Designing an antibody Fv against a TrmB domain protein

The surface this binder covers is mostly helical, with loops and the N-terminus alongside, and it mixes hydrophobic, polar and charged side chains. It belongs to our target, the transcription regulator TrmB N-terminal domain-containing protein from Nitrososphaerota.

Target sequence: MAVNLSNVEQAIVSELKVSEDEAKAFLAIVKKGKMDAAKLSSALGWNDEQRALTAAKSLVGRGMVIEITATEFESLHPRFAITNRYRRCCEEDGIPFKKNLKVDNIGIVLEKPYEDARTK

Starting Fv: VH: EVQLVQSGAEVKKPGESLKISCKGSGYEFGELSLGWVRQMPGKGLEWMGIIILFFDFIRYSPSFQGQVTISADKSITTAYLQWSSLKASDTAMYYCARLENSDDNDYWGQGTLVTVSS VL: DIVMTQTPLSSPVTLGQPASISCRSSQSFDDYRIDGDLSWLQQRPGQPPRLLIYDVSYRASGVPDRFSGSGAGTDFTLKISRVEAEDVGVYYCMQSMRYPYTFGGGTKVEIK

Modelled complex:
């Protein structure tokens, strides 16, 4: 059974209040590991380095991705990245942070792709 | 109300195949993560694997990878645990469960006792 | 795999007296919040397990307030302030921070 990445992307957009560009960029960085804007743009088929850079910078601001250098980005561990973003969303909405299975499932699905991208 | 109803007890011989089921109701089955948990006689709990239907995602615990098959049929809201060739060491109680949930509750099937003996 | 170690293995308790169960995690999770994904389950005789405590200290729906959870880092505790006859069973800690999810070995609570 192949993972339905479209449904994963949809859950990221809806549960974590991020744009489609941001969700696609996050998934690419998780799956392929450390990336600069050129590689990210190519992986996404955007042919637009500025669009990729904007998405990656936004993900840094949301606490999902870190800047390794001024031009390179790496995902935090998905369980942490997803949960941390969800916590911030709850704070922004003024609702209590509680465990949310839909959100947790996003992190669970992304663990292995993340780990595989770190294995040499 | 969420319910998980499992198939009945099984008595099998080594080498036979088996497929046990867990039927869900009272929730959006496709968005639910379901886990399978083994409890050997007189022993504790062991996590076997998880299925998340919305993502078409299955992940096995390493000791169960290649030993069982987890699957589902969305049209009848049913998840399955399957062996192609049972061993005596597969004798155990098997639970399906939703262990992590967002509403302060969990849901467990009643268990399926599998006995494998010559 | 993360090993969860429970003590004691057996806790015979006089009715109305407290019980305390300890769970220790084998690994540091520098990149994770392990104490936020620590749960306690109760398994009464002949029944499936059920959730008592999630996220270290939050009681599940319908769980009496005589059950409380605490802990941080690698050390976690379940307490029953006054054991009742219905509390007989086996109690498990479980971590769900890092796959594969793992359980403690269980603690049997009995009335003596």

Binder residues are marked VH or VL, and numbering runs sequentially along each chain. Each candidate is built on the running best and compared with it, and its replacements carry forward only if it improves. All structures and outcomes here are model predictions, plausible but unmeasured.

1. Q: Is predicted binding worse or better with VH E31M/I52T/E100D? A: Worse. VH M31 trades a salt bridge to target K102 for packing against L101 and K102 and a backbone hydrogen bond to N105. VH T52 adds contact with target V109, while the shorter VH D100 loses target K99 and remains near the like-charged target D104. The binder shifts, breaking the backbone hydrogen bonds from VH F54 and F55 to target N7 and N4. We cannot assign the loss to one replacement.

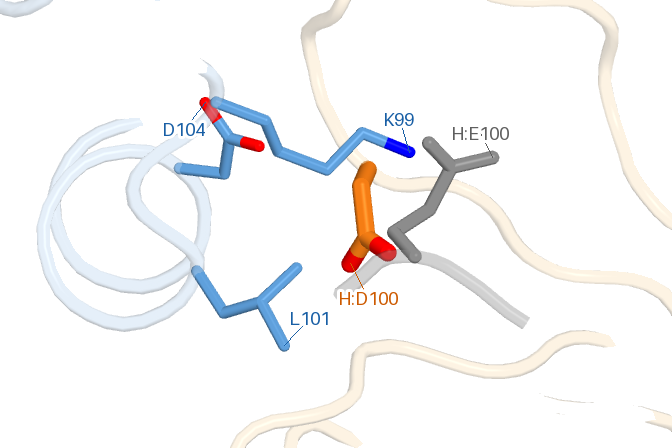
VH E100D near target K99, L101 and D104, with the old side chain gray, the new one orange and target residues blue. Throughout, dashed lines are the polar contacts of just the one model drawn; the text counts only contacts that most of the models share.

2. Q: Is VH D56I/I58M/D104G expected to increase affinity? A: No, a decrease is expected. VH I56 lies against target M1 and N4 as the aspartate does, but VH M58 lets go of target M1, and VH G104 forfeits a salt bridge to target K98. Either loss could matter.

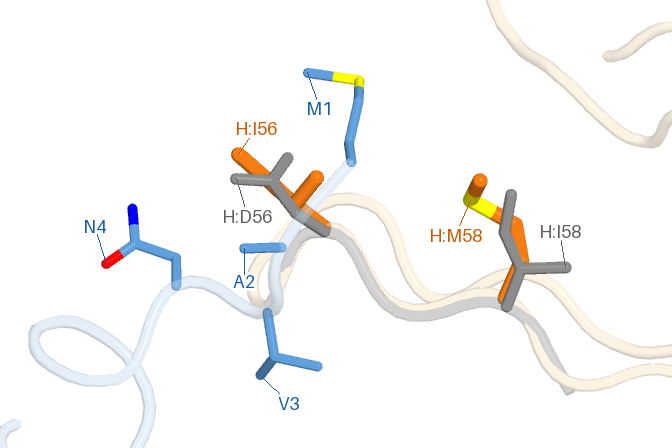
VH D56I/I58M beside target M1, A2, V3 and N4.

3. Q: Is VH D56Q worth pursuing? A: Not for binding, which is predicted to be about unchanged. Glutamine keeps the packing against target M1 and N4 and adds a hydrogen bond to N4, while VH S33 gains one to target N105. Such bonds may only repay the cost of displacing water.

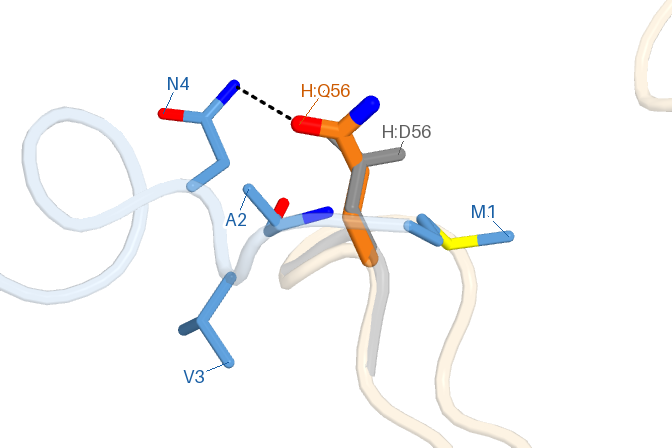
VH D56Q beside target M1, A2, V3 and N4.

4. Q: Does VH I52T alone gain or lose affinity? A: It loses affinity in the model. Threonine still touches target N105 and I108, yet the binder shifts and the backbone bonds to target N4 and N7 break, as in candidate 1. The larger, hydrophobic isoleucine probably helps seat CDR-H2.

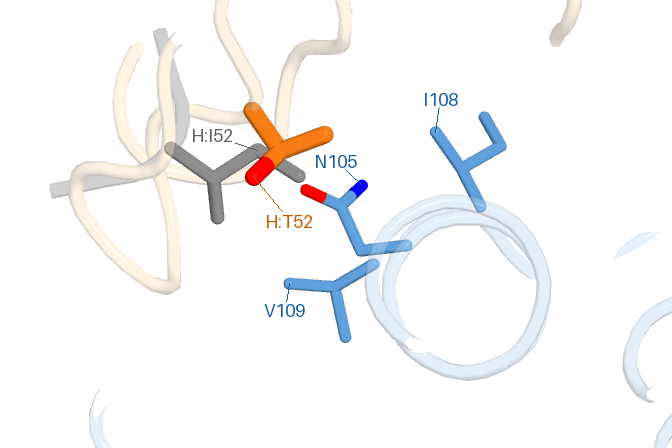
VH I52T with target N105, I108 and V109.

5. Q: Does VH L99R bring about stronger binding than the running best? A: Yes, stronger binding is predicted. This CDR-H3 leucine has no lasting contact, and the arginine sits near target K99, a like charge that hardly explains a gain. The benefit may be indirect: VH N101 now meets target N100 and L101, hydrogen bonding to the latter's backbone, and VH E100 is no longer close to target D104. We keep VH L99R.

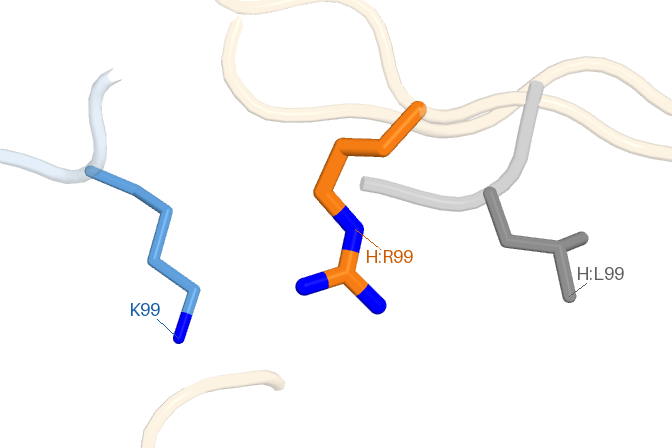
VH L99R near target K99.

6. Q: Is modelled binding worse or better with VH S33Q? A: Better. In CDR-H1, serine only grazes target N105, whereas the longer glutamine rests against it and forms a hydrogen bond. VH L32 also settles against target L101 and K102, and VH N101 gains a backbone bond to target L101. These gains apparently outweigh some lost CDR-H2 packing, and VH S33Q carries forward.

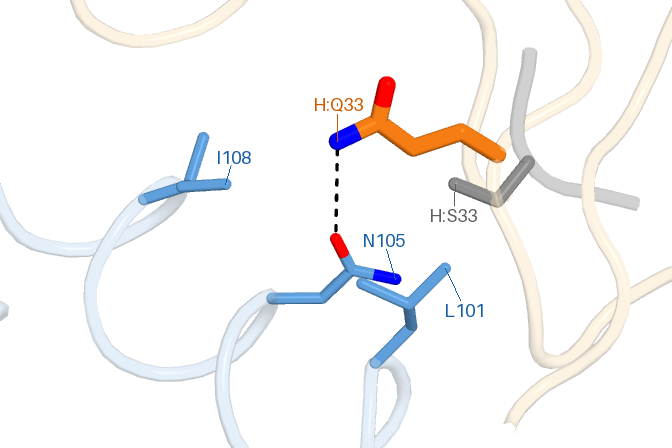
VH S33Q with target L101, N105 and I108.

7. Q: Should we expect VL R33Y to raise affinity? A: No, little change is expected. The CDR-L1 arginine has no stable partner, and tyrosine finds the ring of target F80. However, VH D103 loses its salt bridge to target K99, which may cancel the benefit.

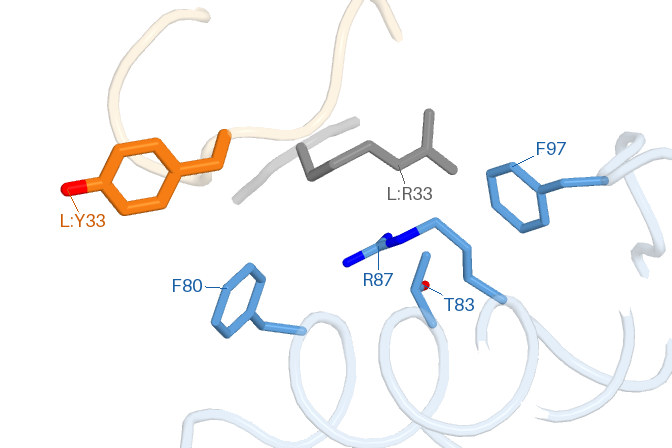
VL R33Y with target F80, T83, R87 and F97.

8. Q: Is VH R99T worth pursuing for binding? A: No, it is predicted to bind worse. Arginine merely brushes target L101 and threonine makes no lasting contact, but VH N101 loses target N100 and VH L32 loses target K102. Since both leucine and threonine fare worse, arginine plausibly helps arrange the surrounding loops.

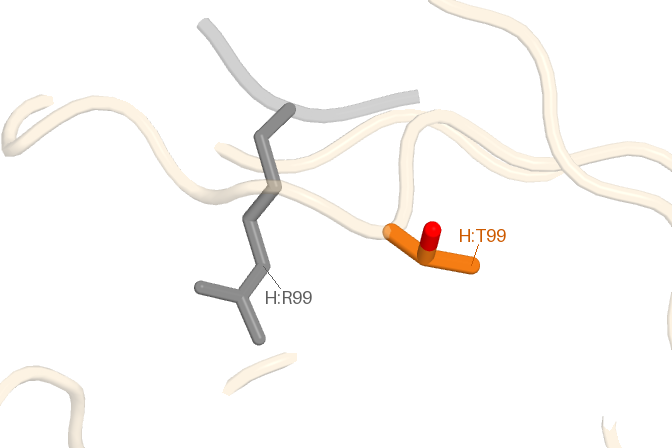
VH R99T, with the earlier binder superimposed on the new pose.

9. Q: Does VL Y32L gain or lose affinity against the running best? A: Neither; computed affinity is roughly conserved. Leucine gives up this CDR-L1 tyrosine's packing against target H77, suggesting that the contact contributes little here.

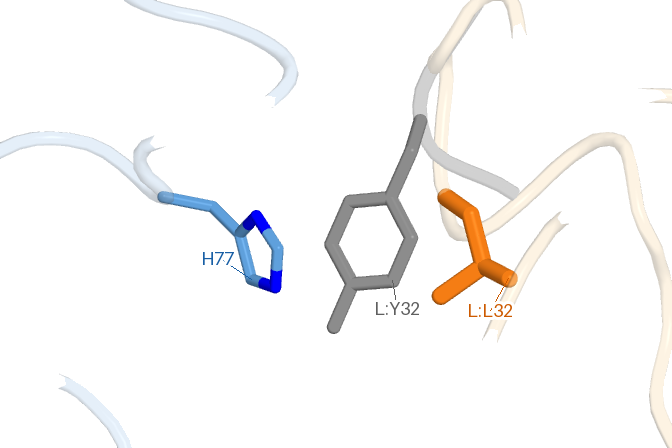
VL Y32L near target H77.

10. Q: Does VH F54L with VL R33Y/Y99L bring about stronger binding? A: Yes, according to the prediction. VH L54 preserves the packing and backbone bond with target N7. Both VL positions go from no stable contact to packing, Y33 against target H77 and F80, and L99, in CDR-L3, against target I108. Nearby, VL Y32 hydrogen bonds to target E111, and VL R98 forms salt bridges with target E111 and E115. VL R33Y alone is neutral and the others are untested alone, so the credit goes to the set, and all three carry forward.

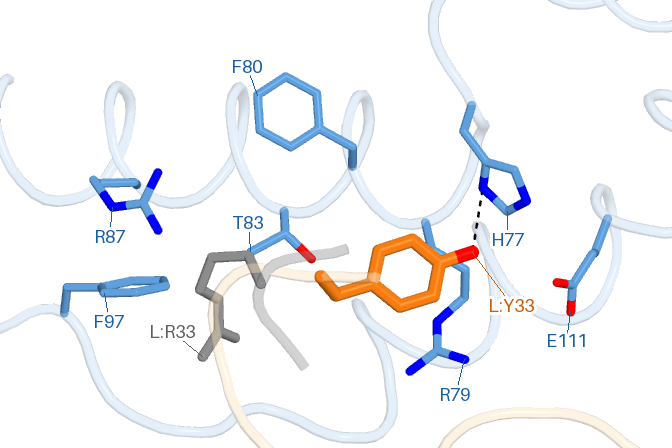
VL R33Y amid target residues including H77, R79, F80 and E111.

11. Q: Is predicted binding worse or better with VL I34G? A: Neither; it stays about level. The CDR-L1 isoleucine only skims target F80 and T83, and glycine makes no lasting contact. The bond from VL Y32 to target E111 also disappears, so it seems dispensable.

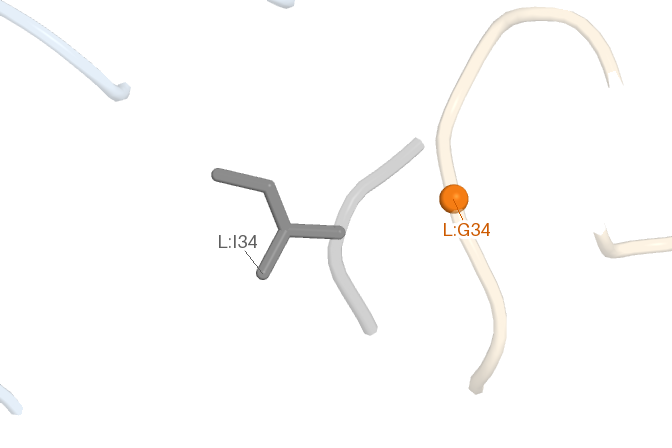
VL I34G, with the earlier binder superimposed on the new pose.

12. Q: Is VH F55I/R59P/D103T expected to increase affinity? A: No, a large decrease is expected. VH F55 nestles among target N7, V8, A11, N105, I106 and V109. Isoleucine retains only N7, V8 and V109 of these, and its backbone bonds to target N7 instead of N4. VH T103 loses the salt bridge to target K99, while VH P59 drops a faint contact with target K112 and may strain the backbone. An underfilled hydrophobic patch is a plausible cause, though not isolated.

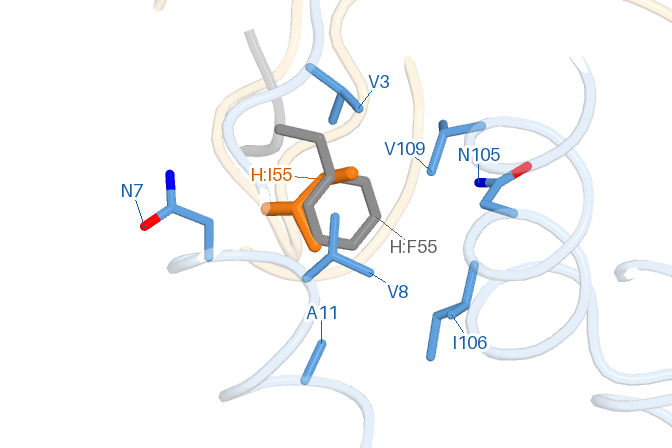
VH F55I with target N7, V8, A11, N105, I106 and V109.

13. Q: Does VH L32G deserve pursuing for binding? A: No, modelled binding is worse. Leucine lies against target L101 and K102, whereas glycine scarcely reaches target L101 and N105. VH N101 also loses hydrogen bonds to target N100 and L101, so the leucine's bulk may support CDR-H3 too.

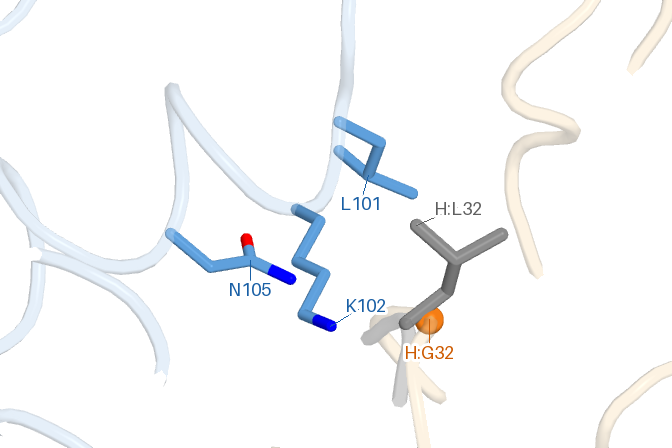
VH L32G with target L101, K102 and N105.

14. Q: Does VH S102W gain or lose affinity? A: It is predicted to lose affinity. The CDR-H3 serine just grazes target K99, while tryptophan packs against target K98 and N100. The contacts do not explain the decline.

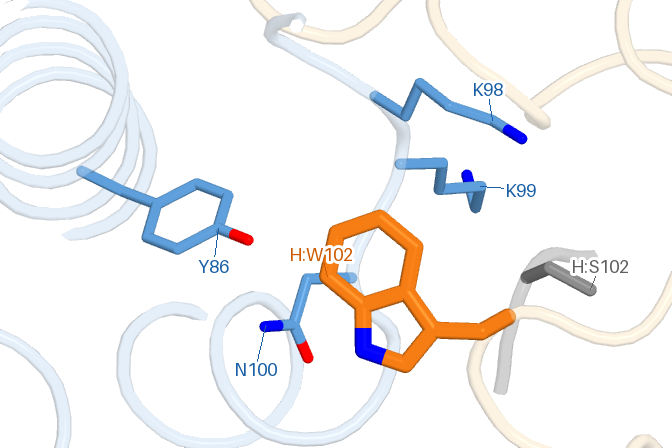
VH S102W with target Y86, K98, K99 and N100.

15. Q: Does VH F55W with VL Y33R/D55E strengthen binding? A: No, predicted binding weakens greatly. VH W55 keeps phenylalanine's contacts, but its neighbours VH L54 and D56 lose packing against target N7 and M1, perhaps displaced by the larger ring. VL R33 loses target H77 and hardly reaches F80. In CDR-L2, VL E55 touches target K99 without the aspartate's salt bridge. Any of these could contribute.

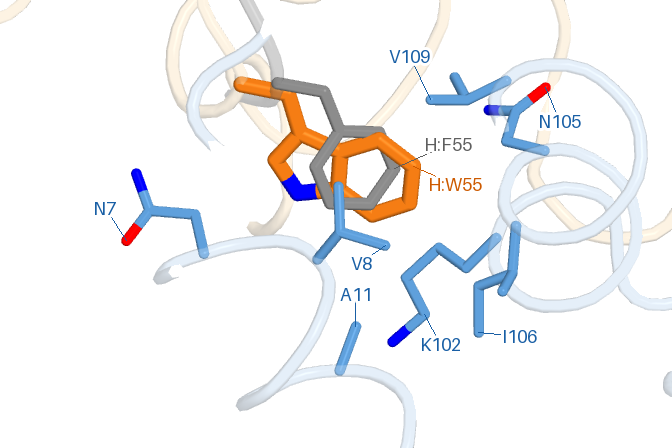
VH F55W with target N7, V8, A11, N105, I106 and V109.

The best design overall is candidate 10, carrying VH S33Q/F54L/L99R and VL R33Y/Y99L. It is predicted to bind far better than the start, with a confidently modelled interface.

Final Fv: VH: EVQLVQSGAEVKKPGESLKISCKGSGYEFGELQLGWVRQMPGKGLEWMGIIILLFDFIRYSPSFQGQVTISADKSITTAYLQWSSLKASDTAMYYCARRENSDDNDYWGQGTLVTVSS VL: DIVMTQTPLSSPVTLGQPASISCRSSQSFDDYYIDGDLSWLQQRPGQPPRLLIYDVSYRASGVPDRFSGSGAGTDFTLKISRVEAEDVGVYYCMQSMRLPYTFGGGTKVEIK

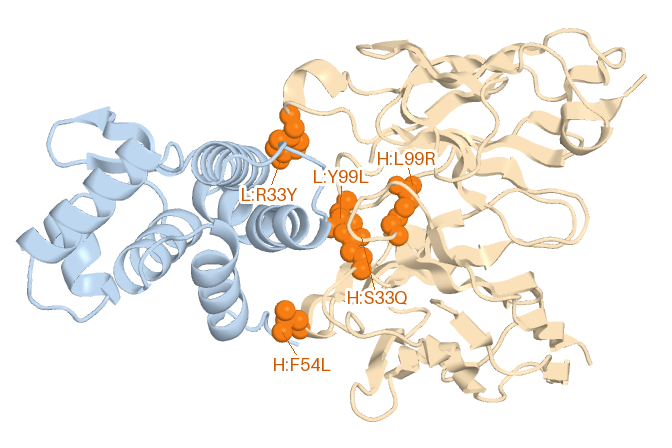
The final complex, with the target pale blue, the binder pale orange and side chains that differ from the start as orange spheres.

So what does this target want? In CDR-H2, the predictions favor hydrophobic packing: VH F55 in the patch around target V8, A11, I106 and V109, VH I52 beside target N105, and a backbone placed to bond with target N4 and N7. Along target N100 to N105, they favor a hydrogen-bonding glutamine at VH 33, leucine's bulk at VH 32, and arginine at VH 99, which seems to help VH N101 reach the target backbone.

The favored design also complements charge. VH E28 and E31 meet target K102, VH D103 and VL D37 and D55 meet target K99, and VL R98 meets target E111 and E115. Aromatic VL Y33 and aliphatic VL L99 add packing, with a predicted benefit shown only together with VH L54.

The predictions disfavor threonine at VH 52 or 99, glycine at VH 32 and tryptophan at VH 102. They disfavor most strongly the combinations that resize VH F55 while removing a salt bridge to target K99.